Q: The target is an HTH arsR-type domain-containing protein from Pseudomonadota: MTRIPKEKIISASEGLRAIAHEVRLSVLCNLLNGPMCVQELMEATGAAQSNLSQHLAKMRLMGVICNEKRGQQVYYRIANPAFSELVHALQNIYCPEMCKIAVKEG

The starting antibody Fv, numbered sequentially along each chain, is: VH: QVQLKESGPGLVQPSQTLSLTCTVSGFSPTEHIDNWVRQATGRGLEWMGGVTGSGKKSYNSALKSRLTITRDTSKSQVFLKMHSLQSEDTATYYCARLTFTDDGIVIGMTAWGQGTTVTVSS VL: DIQMTQSPASLSASLGETVTIECRASEDIEDILAWYQQKPGKSPQLLIYNADILATGVPSRFSGSGSGTQYSLKINSLQSEDVASYFCQHLYDPPLTFGGGTKLELK

Predicted structure:
């Protein structure tokens, strides 16, 4: 028995699904260190350009990341700091060697 | 399969506010964006705005100042509210659901309602 | 905002002909483009997504192509049921604008 409104739980579930993919999580992990362009994200994630573009588009449309055009380049960053905190938590659980900013309280 | 149905008034007076409801039934994909699209008679499609399942909203720049899109997930409904109606707002109004493949490929508006016609006249 | 320019605005063709409809984006949309068919009096229906992938149930005489800012819809061997209006839409970033449409009629 829970007092949490069903609509808020559904919204949280949809937010988690928007990032739940190996390419999307890899992008988010890399964006923790600041904005990156598509070429840098390709190199960091190992994803082919067309595949990366589609994952970026989904995250952009779902509001997880936003972009900024700088000349001929498009740079991406995490749109909501709360997603950065979520990604840090995931790194601490599953990829401790990548999380040098480690759990501060735990 | 997902089904969408628009409802609202057919006739509205200039300067009044339009309120439309999109009711969604059937099984939904996990991620989606619900959109409002309108079409004046004999004219093209105009994207008005959309809302994600988590509540993120986006709007057509030309309509943003007078348009609000909201949702009630508990009732599977999406709403359109548009102020300061003019005769140019006479159109058929559609709701449409944008979806993705399991791999994250953006598909597009995979489900459309039948549309509801709104006439703005004095 | 990304603008979509669609041409021609109208097109008249005979059964069995091949027709091509063009769509140009004001910016690179990275192939994130859909095509819709709208038959008279009906809601639009998805034909093609990701520039060149046929939606379920769409006949193989339809094909999409293009990249960057330039995209095309091709209808081979035109059939009478293809009489409709056709619209492109980018889905790169909001606003998710449509092209102006192409009305296809039989000669």
């Amino acid at each position: 028995m829970t007092r949490i409104p069903k609509e808020k739980i559904i919204s949280a579930s949809e937010g988690l699904r928007a990032i739940a993919h190996e390419v999307r999580l890899s992008v988010l992990c890399n964006l923790l260190n600041g904005p990156m362009c598509v070429q840098e994200l390709m190199e960091a994630t190992g994803a082919a350009q067309s595949n990366l573009s589609q994952h970026l588009a989904k995250m952009r449309l779902m509001g997880v990341i936003c972009n900024e055009k700088r000349g001929q380049q498009v740079y991406y960053r995490i749109a909501n700091p709360a997603f950065s905190e979520l990604v840090h938590a995931l790194q601490n659980i599953y990829c401790p060697e990548m999380c040098k900013i480690a759990v501060k309280e735990g | 399969q997902v089904q969408l149905k628009e409802s609202g008034p057919g006739l509205v007076q200039p300067s009044q506010t339009l309120s439309l409801t999109c009711t969604v039934s059937g099984f939904s994909p996990t991620e989606h964006i619900d959109n409002w699209v309108r079409q004046a008679t004999g004219r093209g499609l105009e994207w008005m705005g959309g809302v994600t399942g988590s509540g993120k909203k986006s709007y057509n720049s030309a309509l943003k100042s007078r348009l609000t899109i909201t949702r009630d997930t508990s009732k599977s409904q999406v709403f359109l509210k548009m102020h300061s109606l003019q005769s140019e707002d006479t159109a058929t109004y559609y709701c449409a659901r944008l979806t993705f493949t399991d791999d994250g490929i953006v598909i597009g508006m995979t489900a459309w309602g039948q549309g509801t016609t709104v006439t703005v006249s004095s | 905002d990304i603008q979509m320019t669609q041409s021609p605005a109208s097109l008249s063709a005979s059964l069995g002909e091949t027709v091509t409809i063009e769509c140009r984006a004001s910016e690179d949309i990275e192939d994130i483009l859909a095509w819709y068919q709208q038959k008279p009096g009906k809601s639009p229906q998805l034909l093609i997504y990701n520039a060149d992938i046929l939606a379920t149930g769409v006949p193989s005489r339809f094909s999409g192509s293009g990249s960057g800012t330039q995209y095309s819809l091709k209808i081979n061997s035109l059939q009478s049921e293809d009489v409709a209006s056709y619209f492109c839409q980018h889905l790169y970033d909001p606003p998710l604008t449509f092209g102006g449409g192409t009305k296809l009629e039989l000669k």

A: All structures and binding effects here are predictions, and none has been measured.

Q: What happens with VH Asp103Ser in CDR-H3 and VL Tyr92Ile in CDR-L3?

A: VH Asp103 makes a backbone hydrogen bond to target His55, and VL Tyr92 rests against target Arg60. The variant underperforms in silico. Serine loses the bond, while isoleucine keeps a backbone bond to Arg60 but not the packing. Either loss could matter, so the starting design remains the template, the best so far.

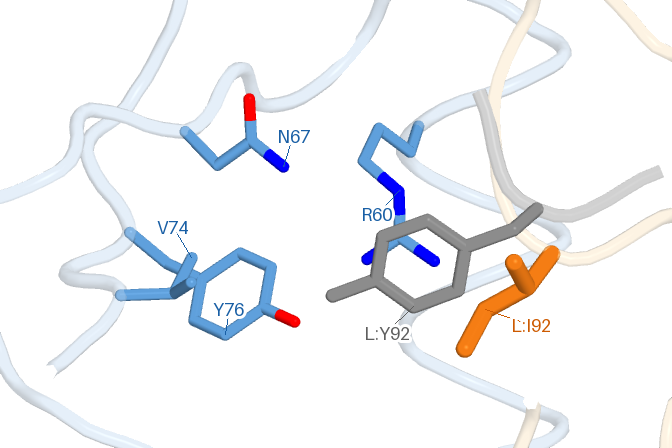
VL Tyr92Ile near target Arg60, Asn67, Val74 and Tyr76, with the old side chain gray, the new one orange and target residues blue. These views use one predicted model apiece and draw its polar contacts as dashes; only those that persist from model to model count as bonds in the text.

Q: What about VH Ile33Trp in CDR-H1, with VH Gly104Arg and Ile105Leu in CDR-H3?

A: VH Ile33 contacts target Leu61 and Met62, Gly104 grazes target Arg24, Gln54, His55 and Lys58, and Ile105 touches target Gln54. This variant underperforms badly in silico. No reliable bound arrangement emerges, so contacts cannot explain it. Tryptophan may be too bulky, or arginine may be repelled by the nearby positive charges.

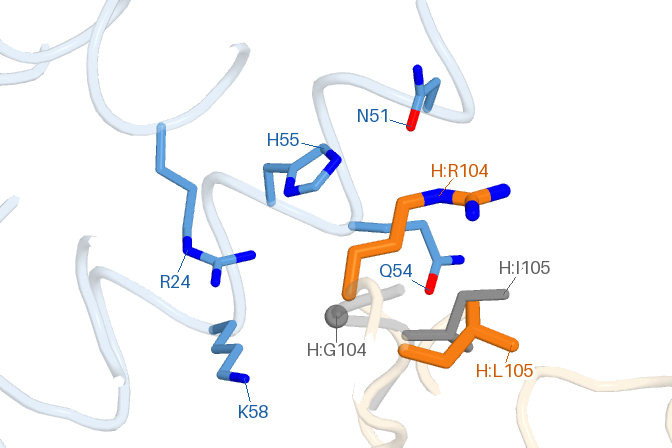
VH Gly104Arg and Ile105Leu with target Arg24, Asn51, Gln54, His55 and Lys58.

Q: And VH Ser54Tyr in CDR-H2, VH Ile105Leu and VL Leu91Met in CDR-L3?

A: VH Ser54 only brushes target Ser11 and Glu14, VH Ile105 meets target Gln54, and VL Leu91 hardly reaches target Leu61. In silico, the trio underperforms. Tyrosine lies against target Ser11 and Met62 and hydrogen-bonds to the Met62 backbone, while the other two positions change little. These added contacts leave the decline unexplained.

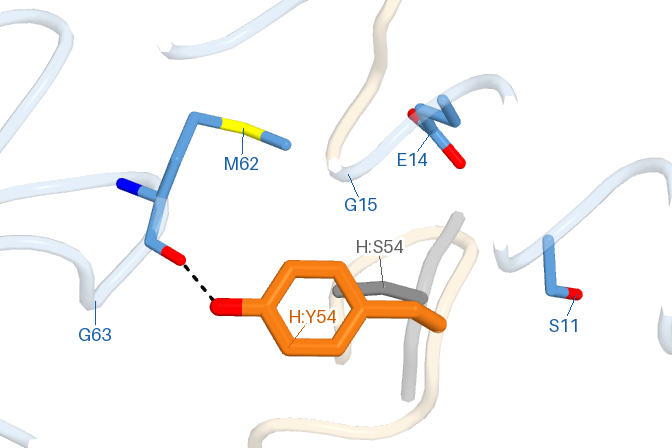
VH Ser54Tyr with target Ser11, Glu14, Gly15, Met62 and Gly63.

Q: How does VH Thr30Trp fare with VL Asp93Lys?

A: VH Thr30 skims target Glu14 and Arg17, and VL Asp93 forms a salt bridge with target Arg60. The pair underperforms in silico. Tryptophan settles against Arg17, but lysine loses the bridge, and neighboring VL Pro94 leaves target Leu61. Putting a positive charge beside Arg60 is a likely cost.

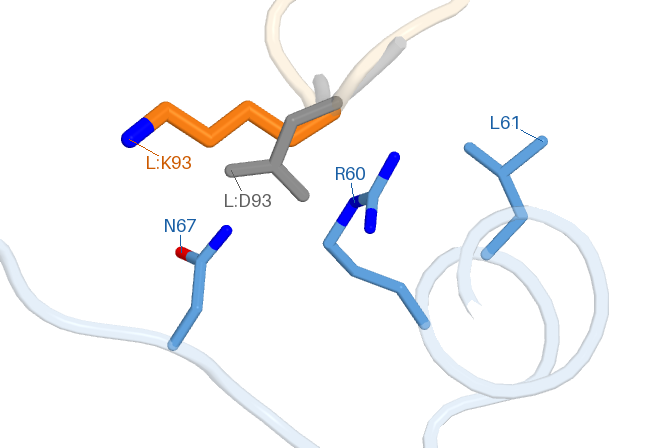
VL Asp93Lys with target Arg60, Leu61 and Asn67.

Q: What do VH Lys56Phe and VL Tyr92Trp do?

A: VH Lys56, in CDR-H2, touches only target Gly63, and VL Tyr92 lies on target Arg60. The variant outperforms the template in silico and replaces it. Phenylalanine covers target Leu61 and Met62 as well as Gly63. Tryptophan keeps the backbone bond to Arg60 and reaches target Ser53 and Ala57, while VL Asp93 gains a hydrogen bond to target Asn67. Burying more nonpolar surface probably helps, though neither swap can be credited alone.

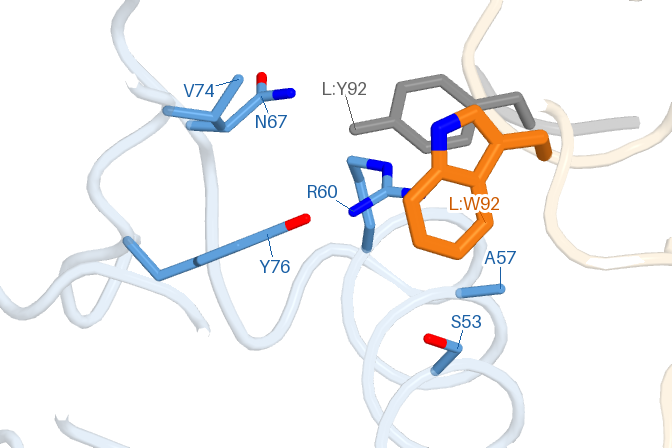
VL Tyr92Trp with target Ser53, Ala57, Arg60, Asn67, Val74 and Tyr76.

Q: How about VL Ile32Asp in CDR-L1 with VL Leu96Tyr in CDR-L3?

A: VL Ile32 sits against target Gln54, and Leu96 against target Leu61. Together the swaps underperform by a wide margin in silico. Aspartate bridges to target Arg60 and tyrosine still touches Leu61, but VH Phe56 loses Leu61 and VH Val106 loses its backbone bond to Gln54. The new salt bridge apparently cannot offset the disturbance.

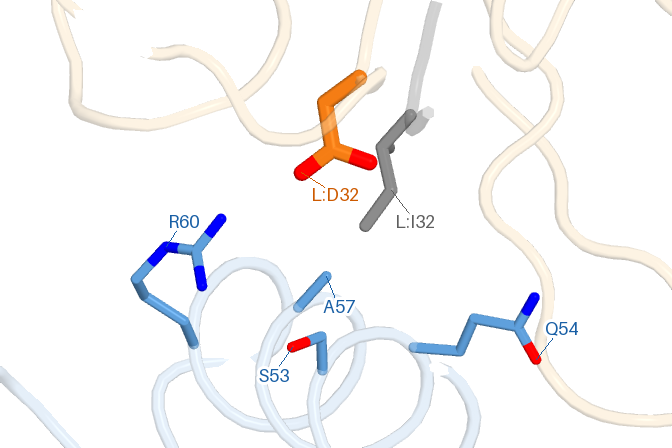
VL Ile32Asp with target Ser53, Gln54, Ala57 and Arg60.

Q: What comes of VH Phe56Asn, VH Val106Ile and VL Ile32Asn?

A: VH Phe56 spans target Leu61, Met62 and Gly63. VH Val106 touches Leu61 and makes a backbone bond to target Gln54, which VL Ile32 also contacts. In silico, this variant underperforms severely. VH Asn56 retains only Gly63, VH Ile106 adds target Ala57 but loses the bond, and VL Asn32 makes little contact. VH Phe100 also leaves Leu61, so thinner hydrophobic cover is a plausible cause.

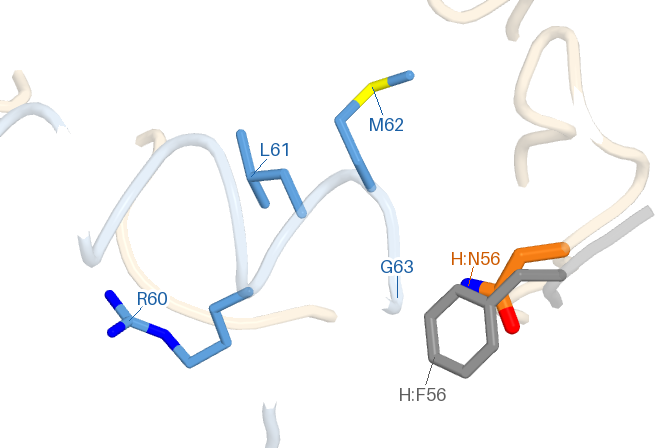
VH Phe56Asn with target Arg60, Leu61, Met62 and Gly63.

Q: And VL Pro94Gly with VL Leu96Phe?

A: Both original CDR-L3 residues press on target Leu61. The variant underperforms in silico. Phenylalanine keeps that contact, but glycine has no lasting hold on the target, and VL Glu27 loses its salt bridge to target Lys69. Trading rigid proline for flexible glycine may loosen the loop.

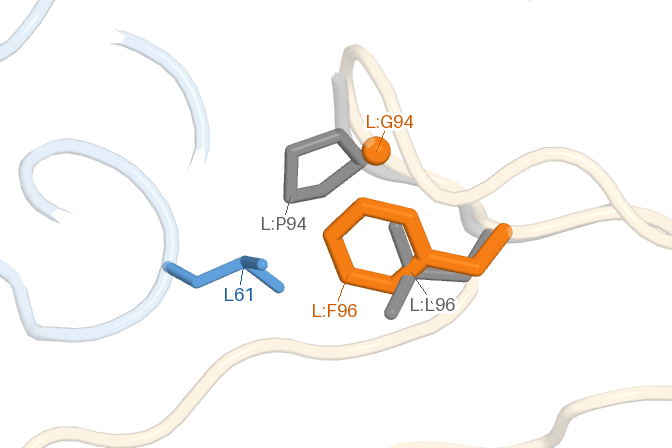
VL Leu96Phe and Pro94Gly with target Leu61.

Q: What about VH Phe100His with VL Pro94Gln?

A: VH Phe100, in CDR-H3, lies across target Lys58, Leu61 and Met62, and VL Pro94 touches Leu61. These swaps underperform heavily in silico. Histidine keeps only Lys58. Glutamine still reaches Leu61, but VL Leu96 no longer does. Polar side chains seem poorly suited to this greasy patch.

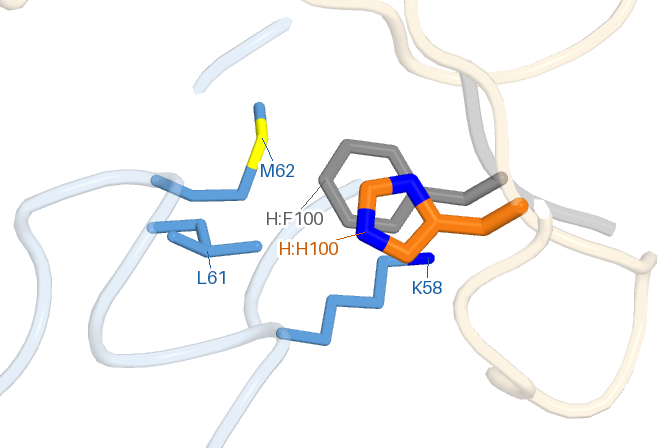
VH Phe100His with target Lys58, Leu61 and Met62.

Q: How do VH Glu31Asp and VH Phe100Tyr compare with the template?

A: VH Glu31, in CDR-H1, bridges to target Lys58 and touches target Arg17 and Met62, while Phe100 covers target Lys58, Leu61 and Met62. The pair underperforms markedly in silico. Aspartate preserves the bridge, but tyrosine loses Leu61, as do VH Val106 and VL Leu96. The added hydroxyl may unsettle the packing around that leucine.

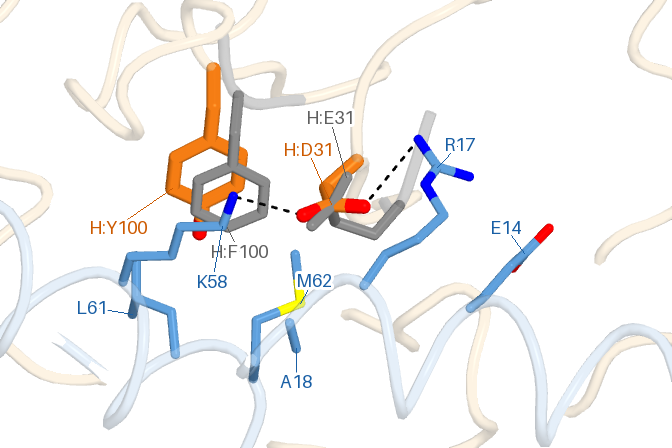
VH Glu31Asp and Phe100Tyr with target Glu14, Arg17, Ala18, Lys58, Leu61 and Met62.

Q: What happens with VH Ile33Val and VH Phe100Glu?

A: Both original residues contact target Leu61 and Met62, and Phe100 also meets target Lys58. In silico, the variant underperforms by a long way. The shorter valine merely grazes Met62, and glutamate bridges to Lys58 but leaves both hydrophobic residues. A charge pair seems a poor exchange for that packing.

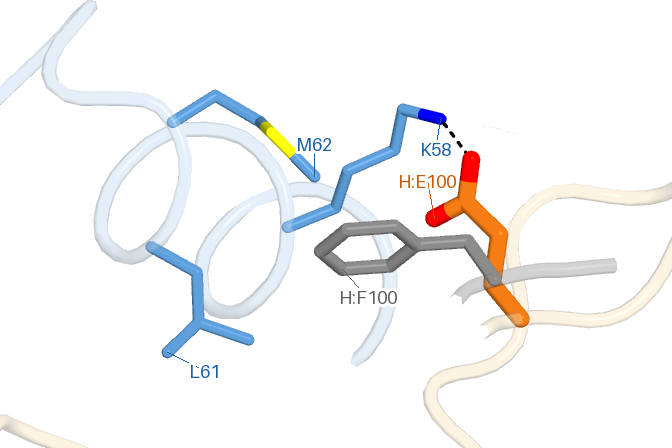
VH Phe100Glu with target Lys58, Leu61 and Met62.

Q: And VH Glu31Gln with VH Gly104Asp?

A: VH Glu31 pairs with target Lys58, while Gly104 hardly touches target Arg24, Gln54 and Lys58. This variant outperforms in silico and becomes the template. Glutamine hydrogen-bonds to Lys58 and to both the side chain and backbone of target Glu14. Aspartate bridges to Arg24 and Lys58, and VH Ser54 gains a backbone bond to target Ser11. The negative charge has in effect moved away from Glu14 and toward two positive residues, which probably suits the surface better.

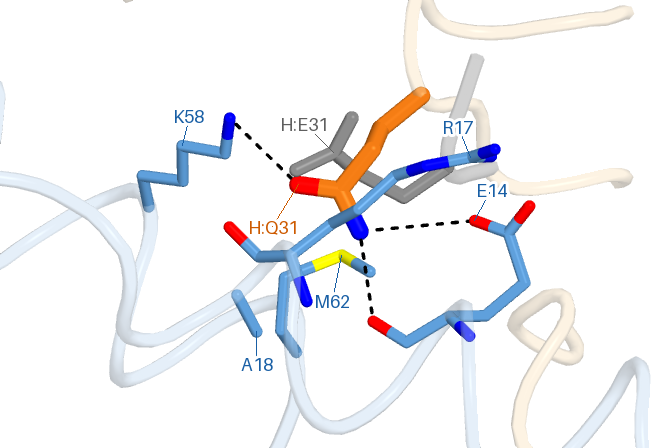
VH Glu31Gln with target Glu14, Arg17, Ala18, Lys58 and Met62.

Q: What do VH Ser54Thr and VH Phe100Tyr give?

A: VH Ser54 has its backbone bond to target Ser11 and touches target Glu14, while Phe100 still spans target Lys58, Leu61 and Met62. The combination underperforms in silico. Threonine keeps Glu14 but drops the bond, and tyrosine again loses Leu61. Both losses may contribute.

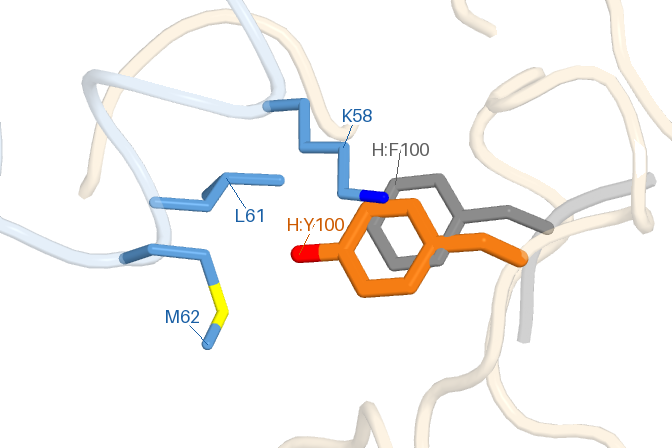
VH Phe100Tyr with target Lys58, Leu61 and Met62.

Q: How about VH Gln31Asp with VH Phe100Ile?

A: VH Gln31 hydrogen-bonds to target Glu14 and Lys58, and Phe100 covers target Lys58, Leu61 and Met62. In silico, the result underperforms. Aspartate bridges to target Arg17 and Lys58 but brings a like charge close to Glu14. Isoleucine reaches only Lys58, suggesting that position 100 needs phenylalanine's shape as well as its nonpolar character.

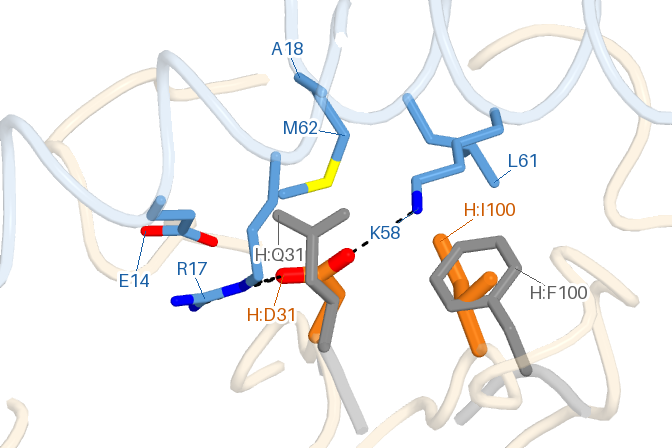
VH Gln31Asp and Phe100Ile with target Glu14, Arg17, Ala18, Lys58, Leu61 and Met62.

Q: What about VH Ile105Phe, VL Glu27Trp and VL Leu91Ile?

A: In this template all three make only faint contact: VH Ile105 with target Gln54, VL Glu27 in CDR-L1 with target Lys69, and VL Leu91 with target Ala57 and Leu61. The variant outperforms in silico and is kept. Phenylalanine rests on Gln54, isoleucine on Leu61, and tryptophan on target Lys69, Gln72 and Val74. VH Val106 leaves Leu61, but firmer packing at the three loose positions probably outweighs this. Their separate shares are unknown.

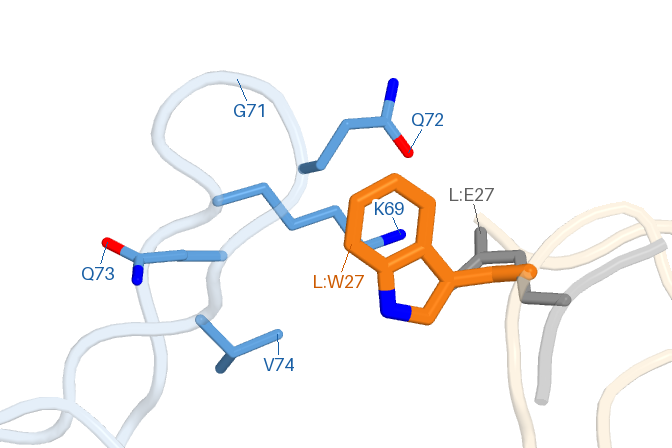
VL Glu27Trp with target Lys69, Gly71, Gln72, Gln73 and Val74.

Q: Which design is best overall?

A: That last variant, which far outperforms the start in silico and has a confidently predicted interface. It carries VH Glu31Gln, Lys56Phe, Gly104Asp and Ile105Phe, with VL Glu27Trp, Leu91Ile and Tyr92Trp.

Its sequence is: VH: QVQLKESGPGLVQPSQTLSLTCTVSGFSPTQHIDNWVRQATGRGLEWMGGVTGSGFKSYNSALKSRLTITRDTSKSQVFLKMHSLQSEDTATYYCARLTFTDDDFVIGMTAWGQGTTVTVSS VL: DIQMTQSPASLSASLGETVTIECRASWDIEDILAWYQQKPGKSPQLLIYNADILATGVPSRFSGSGSGTQYSLKINSLQSEDVASYFCQHIWDPPLTFGGGTKLELK

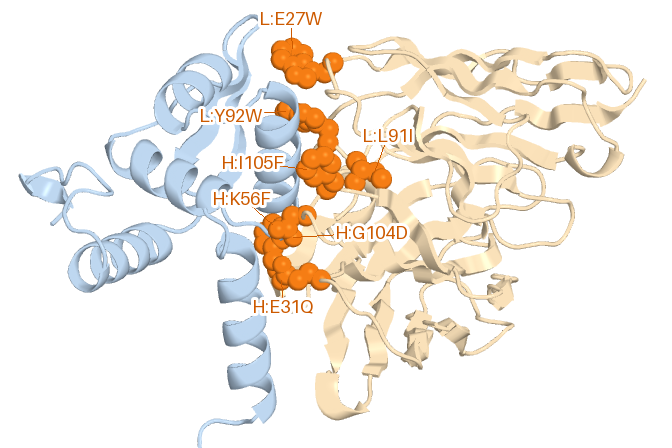
The final complex, with the target pale blue, the binder pale orange and side chains that differ from the start as orange spheres.

Q: What does this target want from a binder?

A: The predictions favor hydrophobic cover around target Leu61 and Met62, supplied by VH Ile33, Phe56 and Phe100 and by VL Ile91, Pro94 and Leu96. Every replacement of VH Phe100 loses Leu61 and underperforms, although each comes with another swap.

Around that core, they favor an acid at VH 104 for target Arg24 and Lys58, a neutral amide at VH 31 beside target Glu14, and an acid at VL 93 near target Arg60. Aromatic rings suit the edges: VH Phe105 on target Gln54, VL Trp92 by Arg60, and VL Trp27 by target Lys69 and Val74.

They disfavor polar or smaller side chains in the core, polar replacements for VL Ile32, like charges placed close together, and salt bridges gained at the expense of hydrophobic packing.